Q: What is the target, and where does the nanobody sit on it?

A: It is a TetR/AcrR family transcriptional regulator from Alphaproteobacteria. The site is mostly helical and mixes aromatic and small residues with charged ones. Every structure and outcome here is a computed prediction, and none comes from an experiment.

Q: The target sequence is: MDATLVAQLDIPGMRPAKQKRSRDLVAELMRAGLALLKDRDFDRLSIADLCAATNITVGSFYARFDGKEAYIRALQSGVVEEARRAMRRDYRADIAWPRGLAGFIEWIVGTSVAWNRRYEGLVRASLRQAGRDPAAWTPLRELGQERVALALPIALSLLGRPPVVGDEDAIRFAFQILSGTVNNMILINPGPFSIHDEATPRMLSRAMLKLIEG

The starting nanobody, our first baseline, is: QVQLQESGGGLVQPGGSLRLSCAASGLTVRDNTMGWFRQAPGKEREFVAMISPGFGTTDYADSVKGRFTISRDNGKNTVYLQMDSLKPEDTAVYYCAAAFGGPPNANRPEYYDSWGQGTQVTVSS

Numbering runs sequentially along each chain, with no antibody scheme. What happens with Phe100 to Val, in the binder's CDR3?

A: Phe100 rests against the target's Ala114, Trp115 and Arg118. The mutant ranks lower. Valine only grazes Arg118, probably because it is too short to cover the patch under the ring.

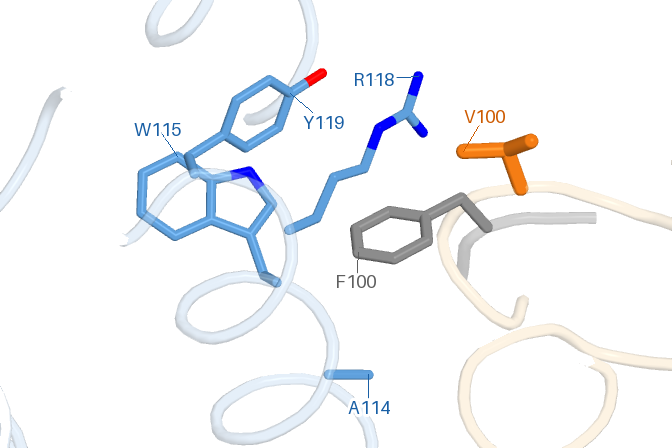
Phe100 to Val, with the old side chain gray, the new one orange, and target Ala114, Trp115, Arg118 and Tyr119 blue. Here and below, any dashes link polar atoms that lie close in one sampled model; a bond that most other predictions lack is treated as absent in the text.

Q: And Asp31 to Gln, in CDR1?

A: Asp31 touches target Ala114 and forms a salt bridge with Arg117. Predicted binding is far weaker, and the nanobody has no reliable placement. Glutamine is longer and neutral, so the missing charge pair is a likely cause.

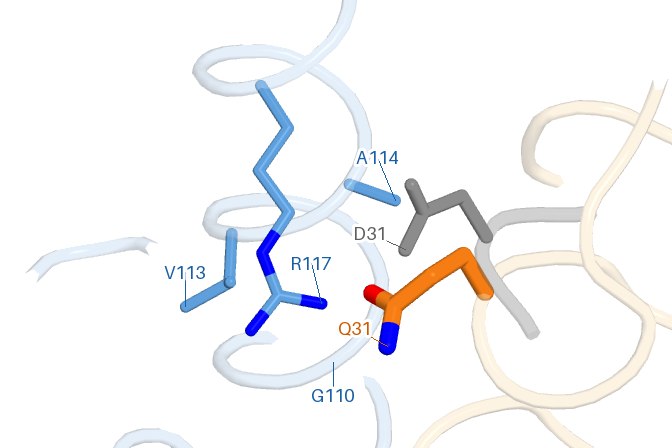
Asp31 to Gln, near target Ala114 and Arg117.

Q: What about Gly102 to Glu, in CDR3?

A: The backbone of Gly102 hydrogen-bonds to target Asp90 and Trp107. This mutant ranks far lower, with no clear binding position. A side chain may crowd this close approach, and an acid could also repel Asp90.

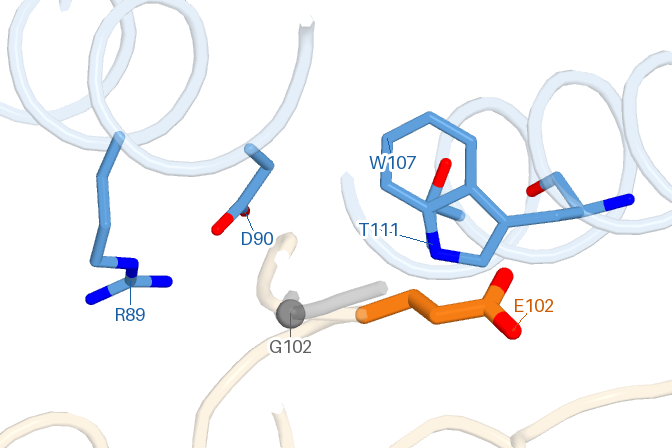
Gly102 to Glu, overlaid on the baseline pose beside target Arg89, Asp90 and Trp107.

Q: Suppose Asp31 to Met comes with Asn105 to His.

A: Asp31 pairs with target Arg117, while Asn105 in CDR3 just brushes target Ile95 and Ala96. By the model, the mutant is much less likely to bind, and its placement is uncertain. Losing the salt bridge could explain that, though the two edits cannot be separated.

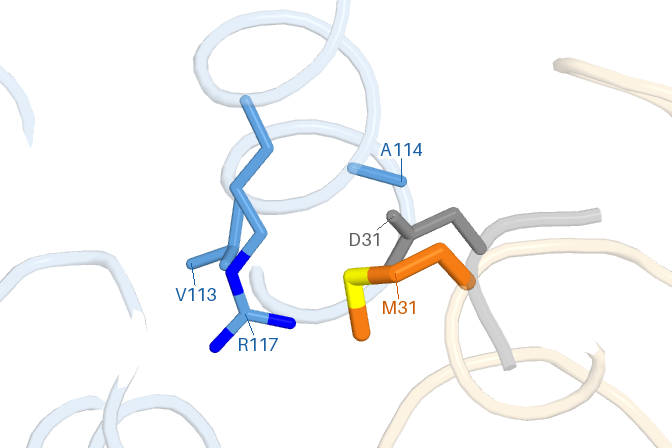
Asp31 to Met, beside target Val113, Ala114 and Arg117.

Q: How about Phe100 to Tyr with Tyr111 to Ala?

A: Phe100 covers target Ala114, Trp115 and Arg118, and Tyr111, also in CDR3, leans on target Arg89. The pair is predicted to bind worse. No dependable structure emerges to show whether the added hydroxyl or the removed ring is responsible.

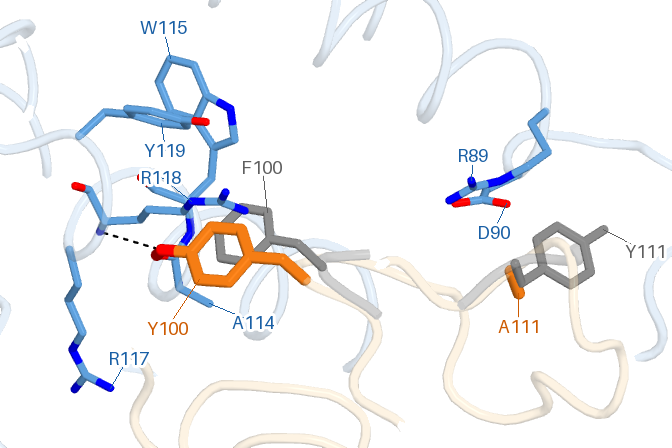
Phe100 to Tyr and Tyr111 to Ala, with target Arg89, Ala114, Trp115 and Arg118.

Q: And Phe100 to Leu alone?

A: This replaces the same ring over target Ala114, Trp115 and Arg118, and it is computed to be strongly unfavorable. The model finds no convincing pose. Leucine is hydrophobic too, which suggests that the patch needs the shape of phenylalanine as well as its nonpolar surface.

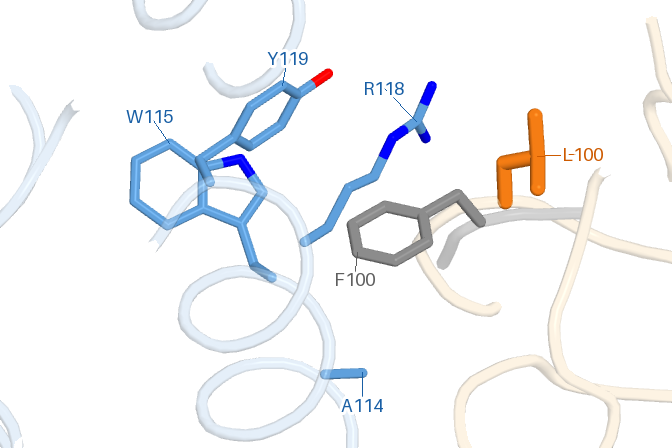
Phe100 to Leu, facing target Ala114, Trp115, Arg118 and Tyr119.

Q: What does Ser52 to Thr do in CDR2?

A: Ser52 has no consistent contact with the target. The mutant ranks higher and becomes the baseline. Thr52 lightly touches target Trp107, and binder Pro104 gains contact with target Ile95. The extra methyl group may fill a little space or steady the loop.

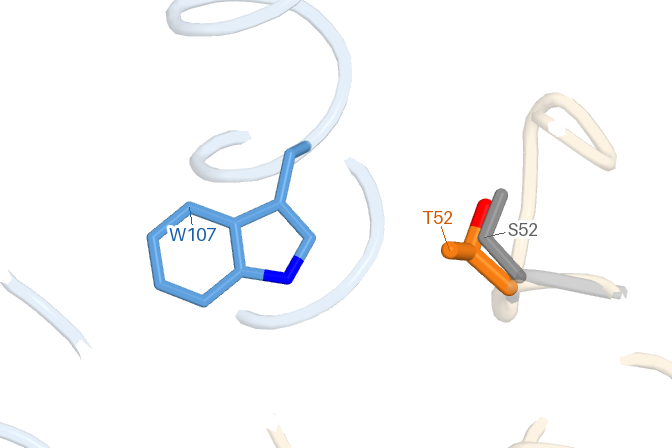
Ser52 to Thr, next to target Trp107.

Q: What about Pro104 to Leu, in CDR3?

A: Pro104 nestles against target Ile95, Trp97 and Trp107. Predicted binding is weaker. Leucine keeps both tryptophans but trades Ile95 for target Pro98. Proline's rigid ring may hold the loop in a shape that suits this hydrophobic patch.

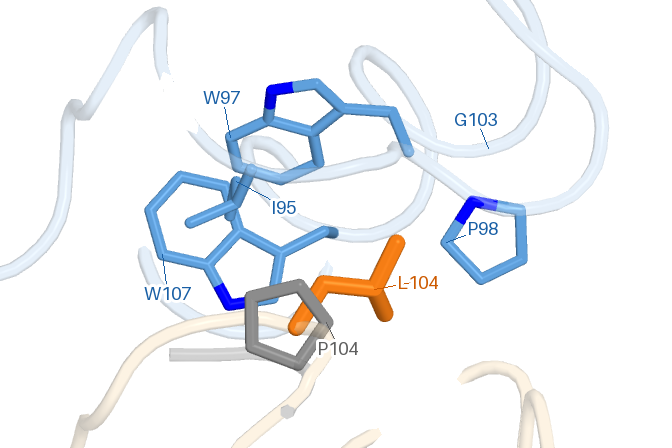
Pro104 to Leu, among target Ile95, Trp97, Pro98 and Trp107.

Q: And Arg30 to Ser together with Tyr111 to Glu?

A: Arg30 in CDR1 forms a salt bridge with target Glu198 but also lies against target Arg117, another positive charge. Tyr111 has no lasting contact in this baseline. The mutant is predicted to bind better, so both edits are kept.

Ser30 only skims Arg117, and Glu111 makes no steady contact. Binder Asn74 picks up Glu198, while binder Phe55 loses target Ser205. Relief of charge repulsion is plausible, but neither edit is tested alone.

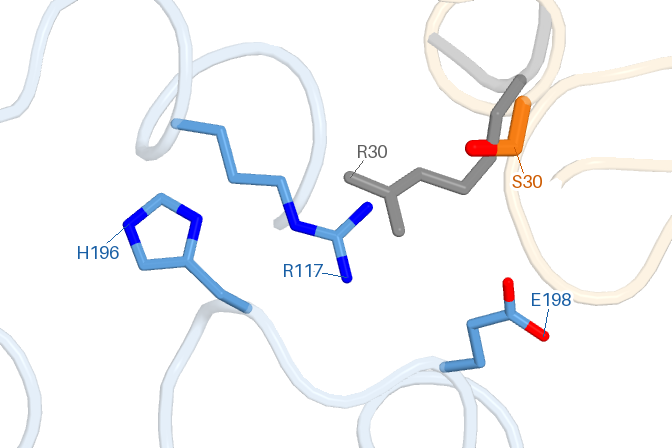
Arg30 to Ser, near target Arg117, His196 and Glu198.

Q: What happens with Gly54 to Asn, in CDR2?

A: Gly54 makes only glancing contact with target Gly110 and Pro201. The edit is computed to be favorable and joins the baseline. Asn54 packs against both and hydrogen-bonds to the Gly110 backbone and to target Arg117. Its binder neighbor Phe55 gains target Val109, Gly110 and Pro201. A glycine in a helix leaves the backbone accessible, which probably suits a short amide able to both donate and accept hydrogen bonds.

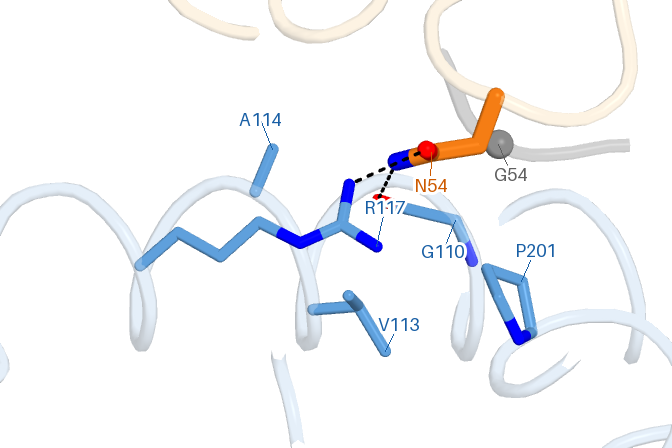
Gly54 to Asn, with target Gly110, Arg117 and Pro201.

Q: How does Asn54 to Leu fare with Phe55 to Trp?

A: Asn54 bonds to target Gly110 and Arg117, and Phe55 lies across target Glu106, Val109, Gly110, Pro201, Arg202 and Ser205. The mutant ranks far lower.

Leu54 touches target Gly110, Val113, Ala114 and Pro201 but cannot make the amide's hydrogen bonds. Trp55 bonds to Ser205 and the Glu106 backbone, yet loses Val109, Gly110 and Pro201. The new contacts apparently fail to replace the old, and either edit could be responsible.

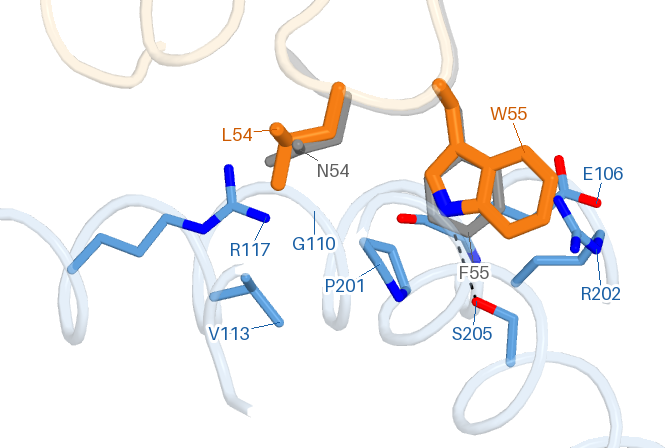
Asn54 to Leu and Phe55 to Trp, with target Glu106, Gly110, Arg117, Pro201 and Ser205.

Q: And Asn54 to Asp with Phe100 to Leu?

A: Asn54 links target Gly110 and Arg117, while Phe100 sits on target Ala114, Trp115 and Arg118. Predicted binding is much weaker. Asp54 retains only target Pro201, Leu100 loses Trp115, and binder Phe55 slips off target Val109. Aspartate cannot donate a hydrogen bond as the amide does, but Leu100 is already unfavorable alone, so Asp54's share is unclear.

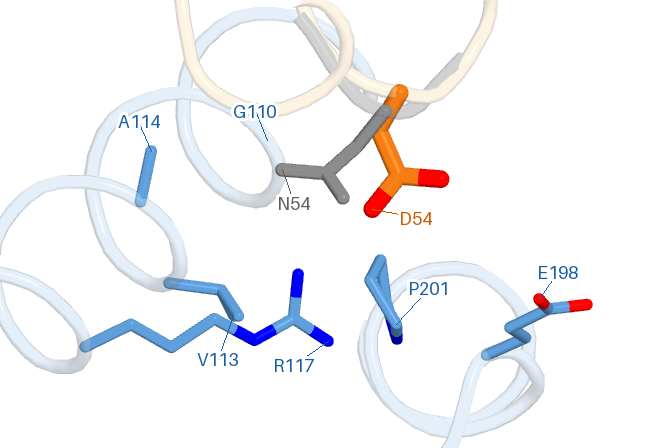
Asn54 to Asp, near target Gly110, Arg117 and Pro201.

Q: What about Gly102 to Leu?

A: Gly102 still bonds through its backbone to target Asp90 and Trp107. The model makes this mutant far less likely to bind and cannot place it with confidence. Leucine is uncharged, which points to bulk or backbone shape as the trouble.

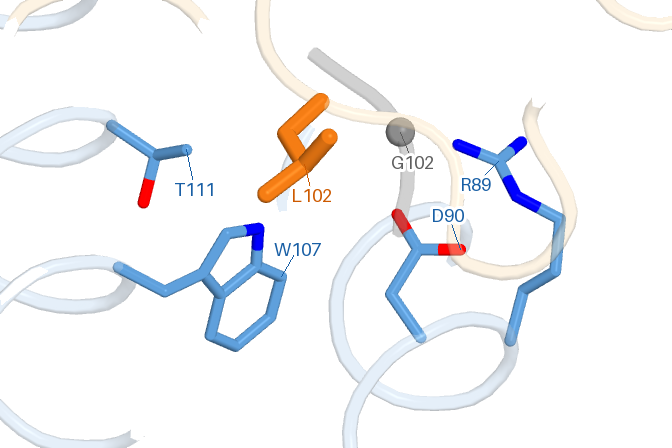
Gly102 to Leu, overlaid on the baseline pose near target Asp90, Trp107 and Thr111.

Q: And Gly102 to Thr?

A: The same bonds to target Asp90 and Trp107 are at stake. The mutant is predicted to bind much worse. Thr102 makes neither bond and scarcely reaches Trp107. Binder Thr57 also loses target Pro98, and binder Pro104 loses target Ile95. Together, glutamate, leucine and threonine suggest that this spot needs glycine's small size or backbone freedom.

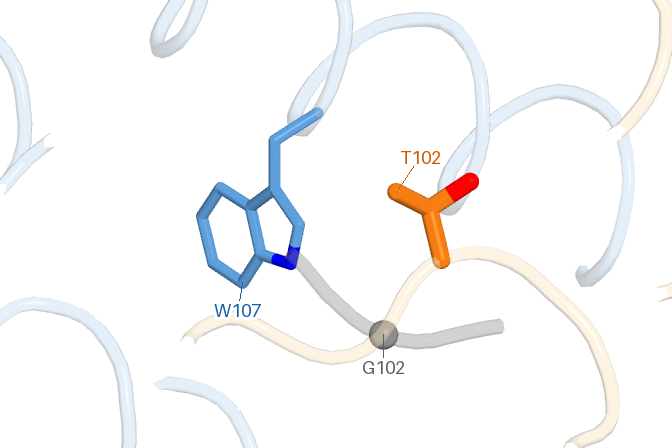
Gly102 to Thr beside target Trp107, with the baseline binder overlaid on the mutant's pose.

Q: What does Gly101 to Leu do, next door in CDR3?

A: Gly101 has no regular partner on the target. The mutant ranks higher and is the new baseline. Leu101 packs against target Glu82, Ala86 and Trp115, and its backbone hydrogen-bonds to target Arg89. Binder Phe100 adds target Glu82 and Tyr119, and binder Thr52 settles onto target Trp107.

Leucine seems to fill unused space between helices. That apparently outweighs losing binder Gly102's bond to Trp107 and binder Thr57's contact with target Pro98.

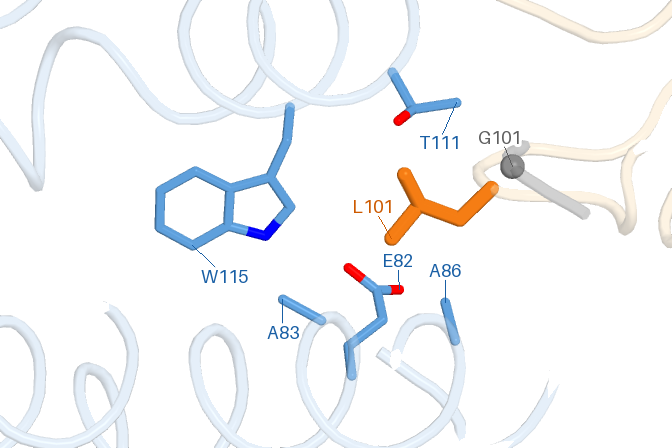
Gly101 to Leu, with target Glu82, Ala86 and Trp115.

Q: Suppose Asp31 to Gly is paired with Leu101 to Met.

A: Asp31 holds target Ala114 and Arg117, and Leu101 meets target Glu82, Ala86, Arg89 and Trp115. The combination is computed to be highly unfavorable. Gly31 loses the salt bridge and hardly meets Ala114, while Met101 keeps all of leucine's partners except Glu82. Binder Thr52, Phe55 and Phe100 lose some packing, though Gly102 and Pro103 gain contact. The missing acid fits the other Asp31 mutants, but methionine may contribute.

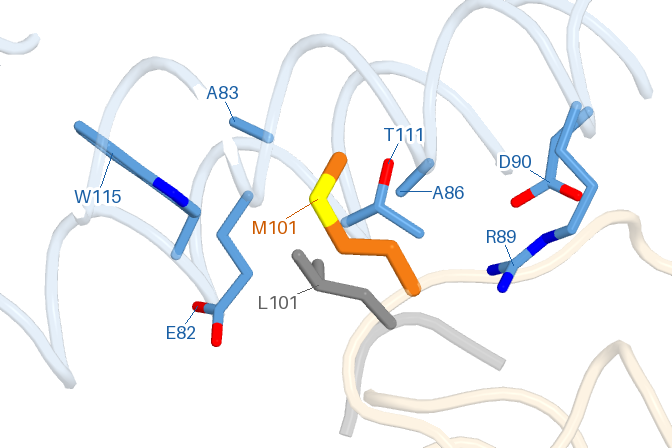
Leu101 to Met, among target Glu82, Ala86, Arg89 and Trp115.

Q: And Asn54 to Val?

A: Asn54 rests on target Gly110 and Pro201 and hydrogen-bonds to Gly110 and Arg117. Predicted binding is weaker. Valine keeps that packing but loses both bonds. Elsewhere in the binder, Asp31, Thr52 and Phe100 lose some packing, while Gly102 and Pro103 gain contact. As a single edit, this is the clearest hint that the amide's hydrogen bonds matter beyond filling space.

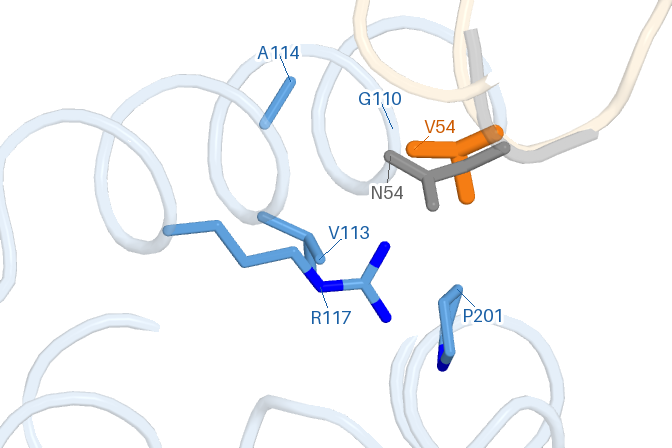
Asn54 to Val, beside target Gly110, Arg117 and Pro201.

Q: Which design ranks highest overall?

A: The one carrying Arg30 to Ser, Ser52 to Thr, Gly54 to Asn, Gly101 to Leu and Tyr111 to Glu. It ranks far higher than the start, and its interface is predicted with confidence.

Its sequence is: QVQLQESGGGLVQPGGSLRLSCAASGLTVSDNTMGWFRQAPGKEREFVAMITPNFGTTDYADSVKGRFTISRDNGKNTVYLQMDSLKPEDTAVYYCAAAFLGPPNANRPEEYDSWGQGTQVTVSS

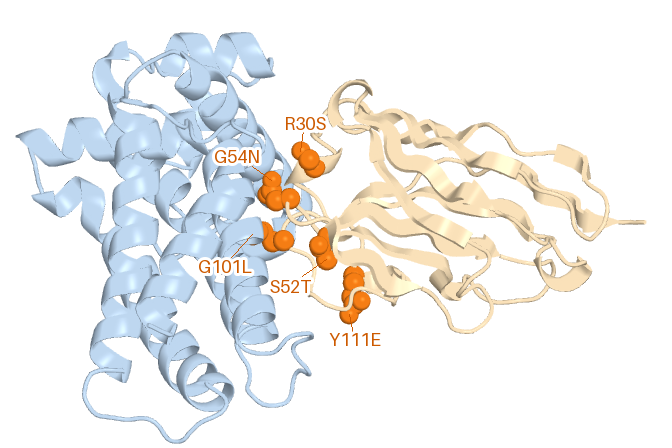
The whole final complex, with the target pale blue, the binder pale orange, and side chains that differ from the start as orange spheres.

Q: So what does this target want from a binder?

A: Around target Arg117, the predictions favor an acid at binder position 31 for the salt bridge, and asparagine at 54, which also reaches the backbone of target Gly110. Serine is favored over arginine at 30, though only as tested alongside Glu111. Threonine at 52 meets target Trp107, and phenylalanine at 55 spans the surface around target Val109 and Pro201.

In CDR3, they favor phenylalanine at 100 and leucine at 101 against target Trp115, and proline at 104 against target Trp97 and Trp107. Glycine at 102 lets the backbone come close, bonding to target Arg89 in the final model. The predictions argue against removing the acid at 31, replacing the amide at 54 with a hydrophobic group, swapping the rings at 100 or 104 for branched side chains, and adding bulk at 102.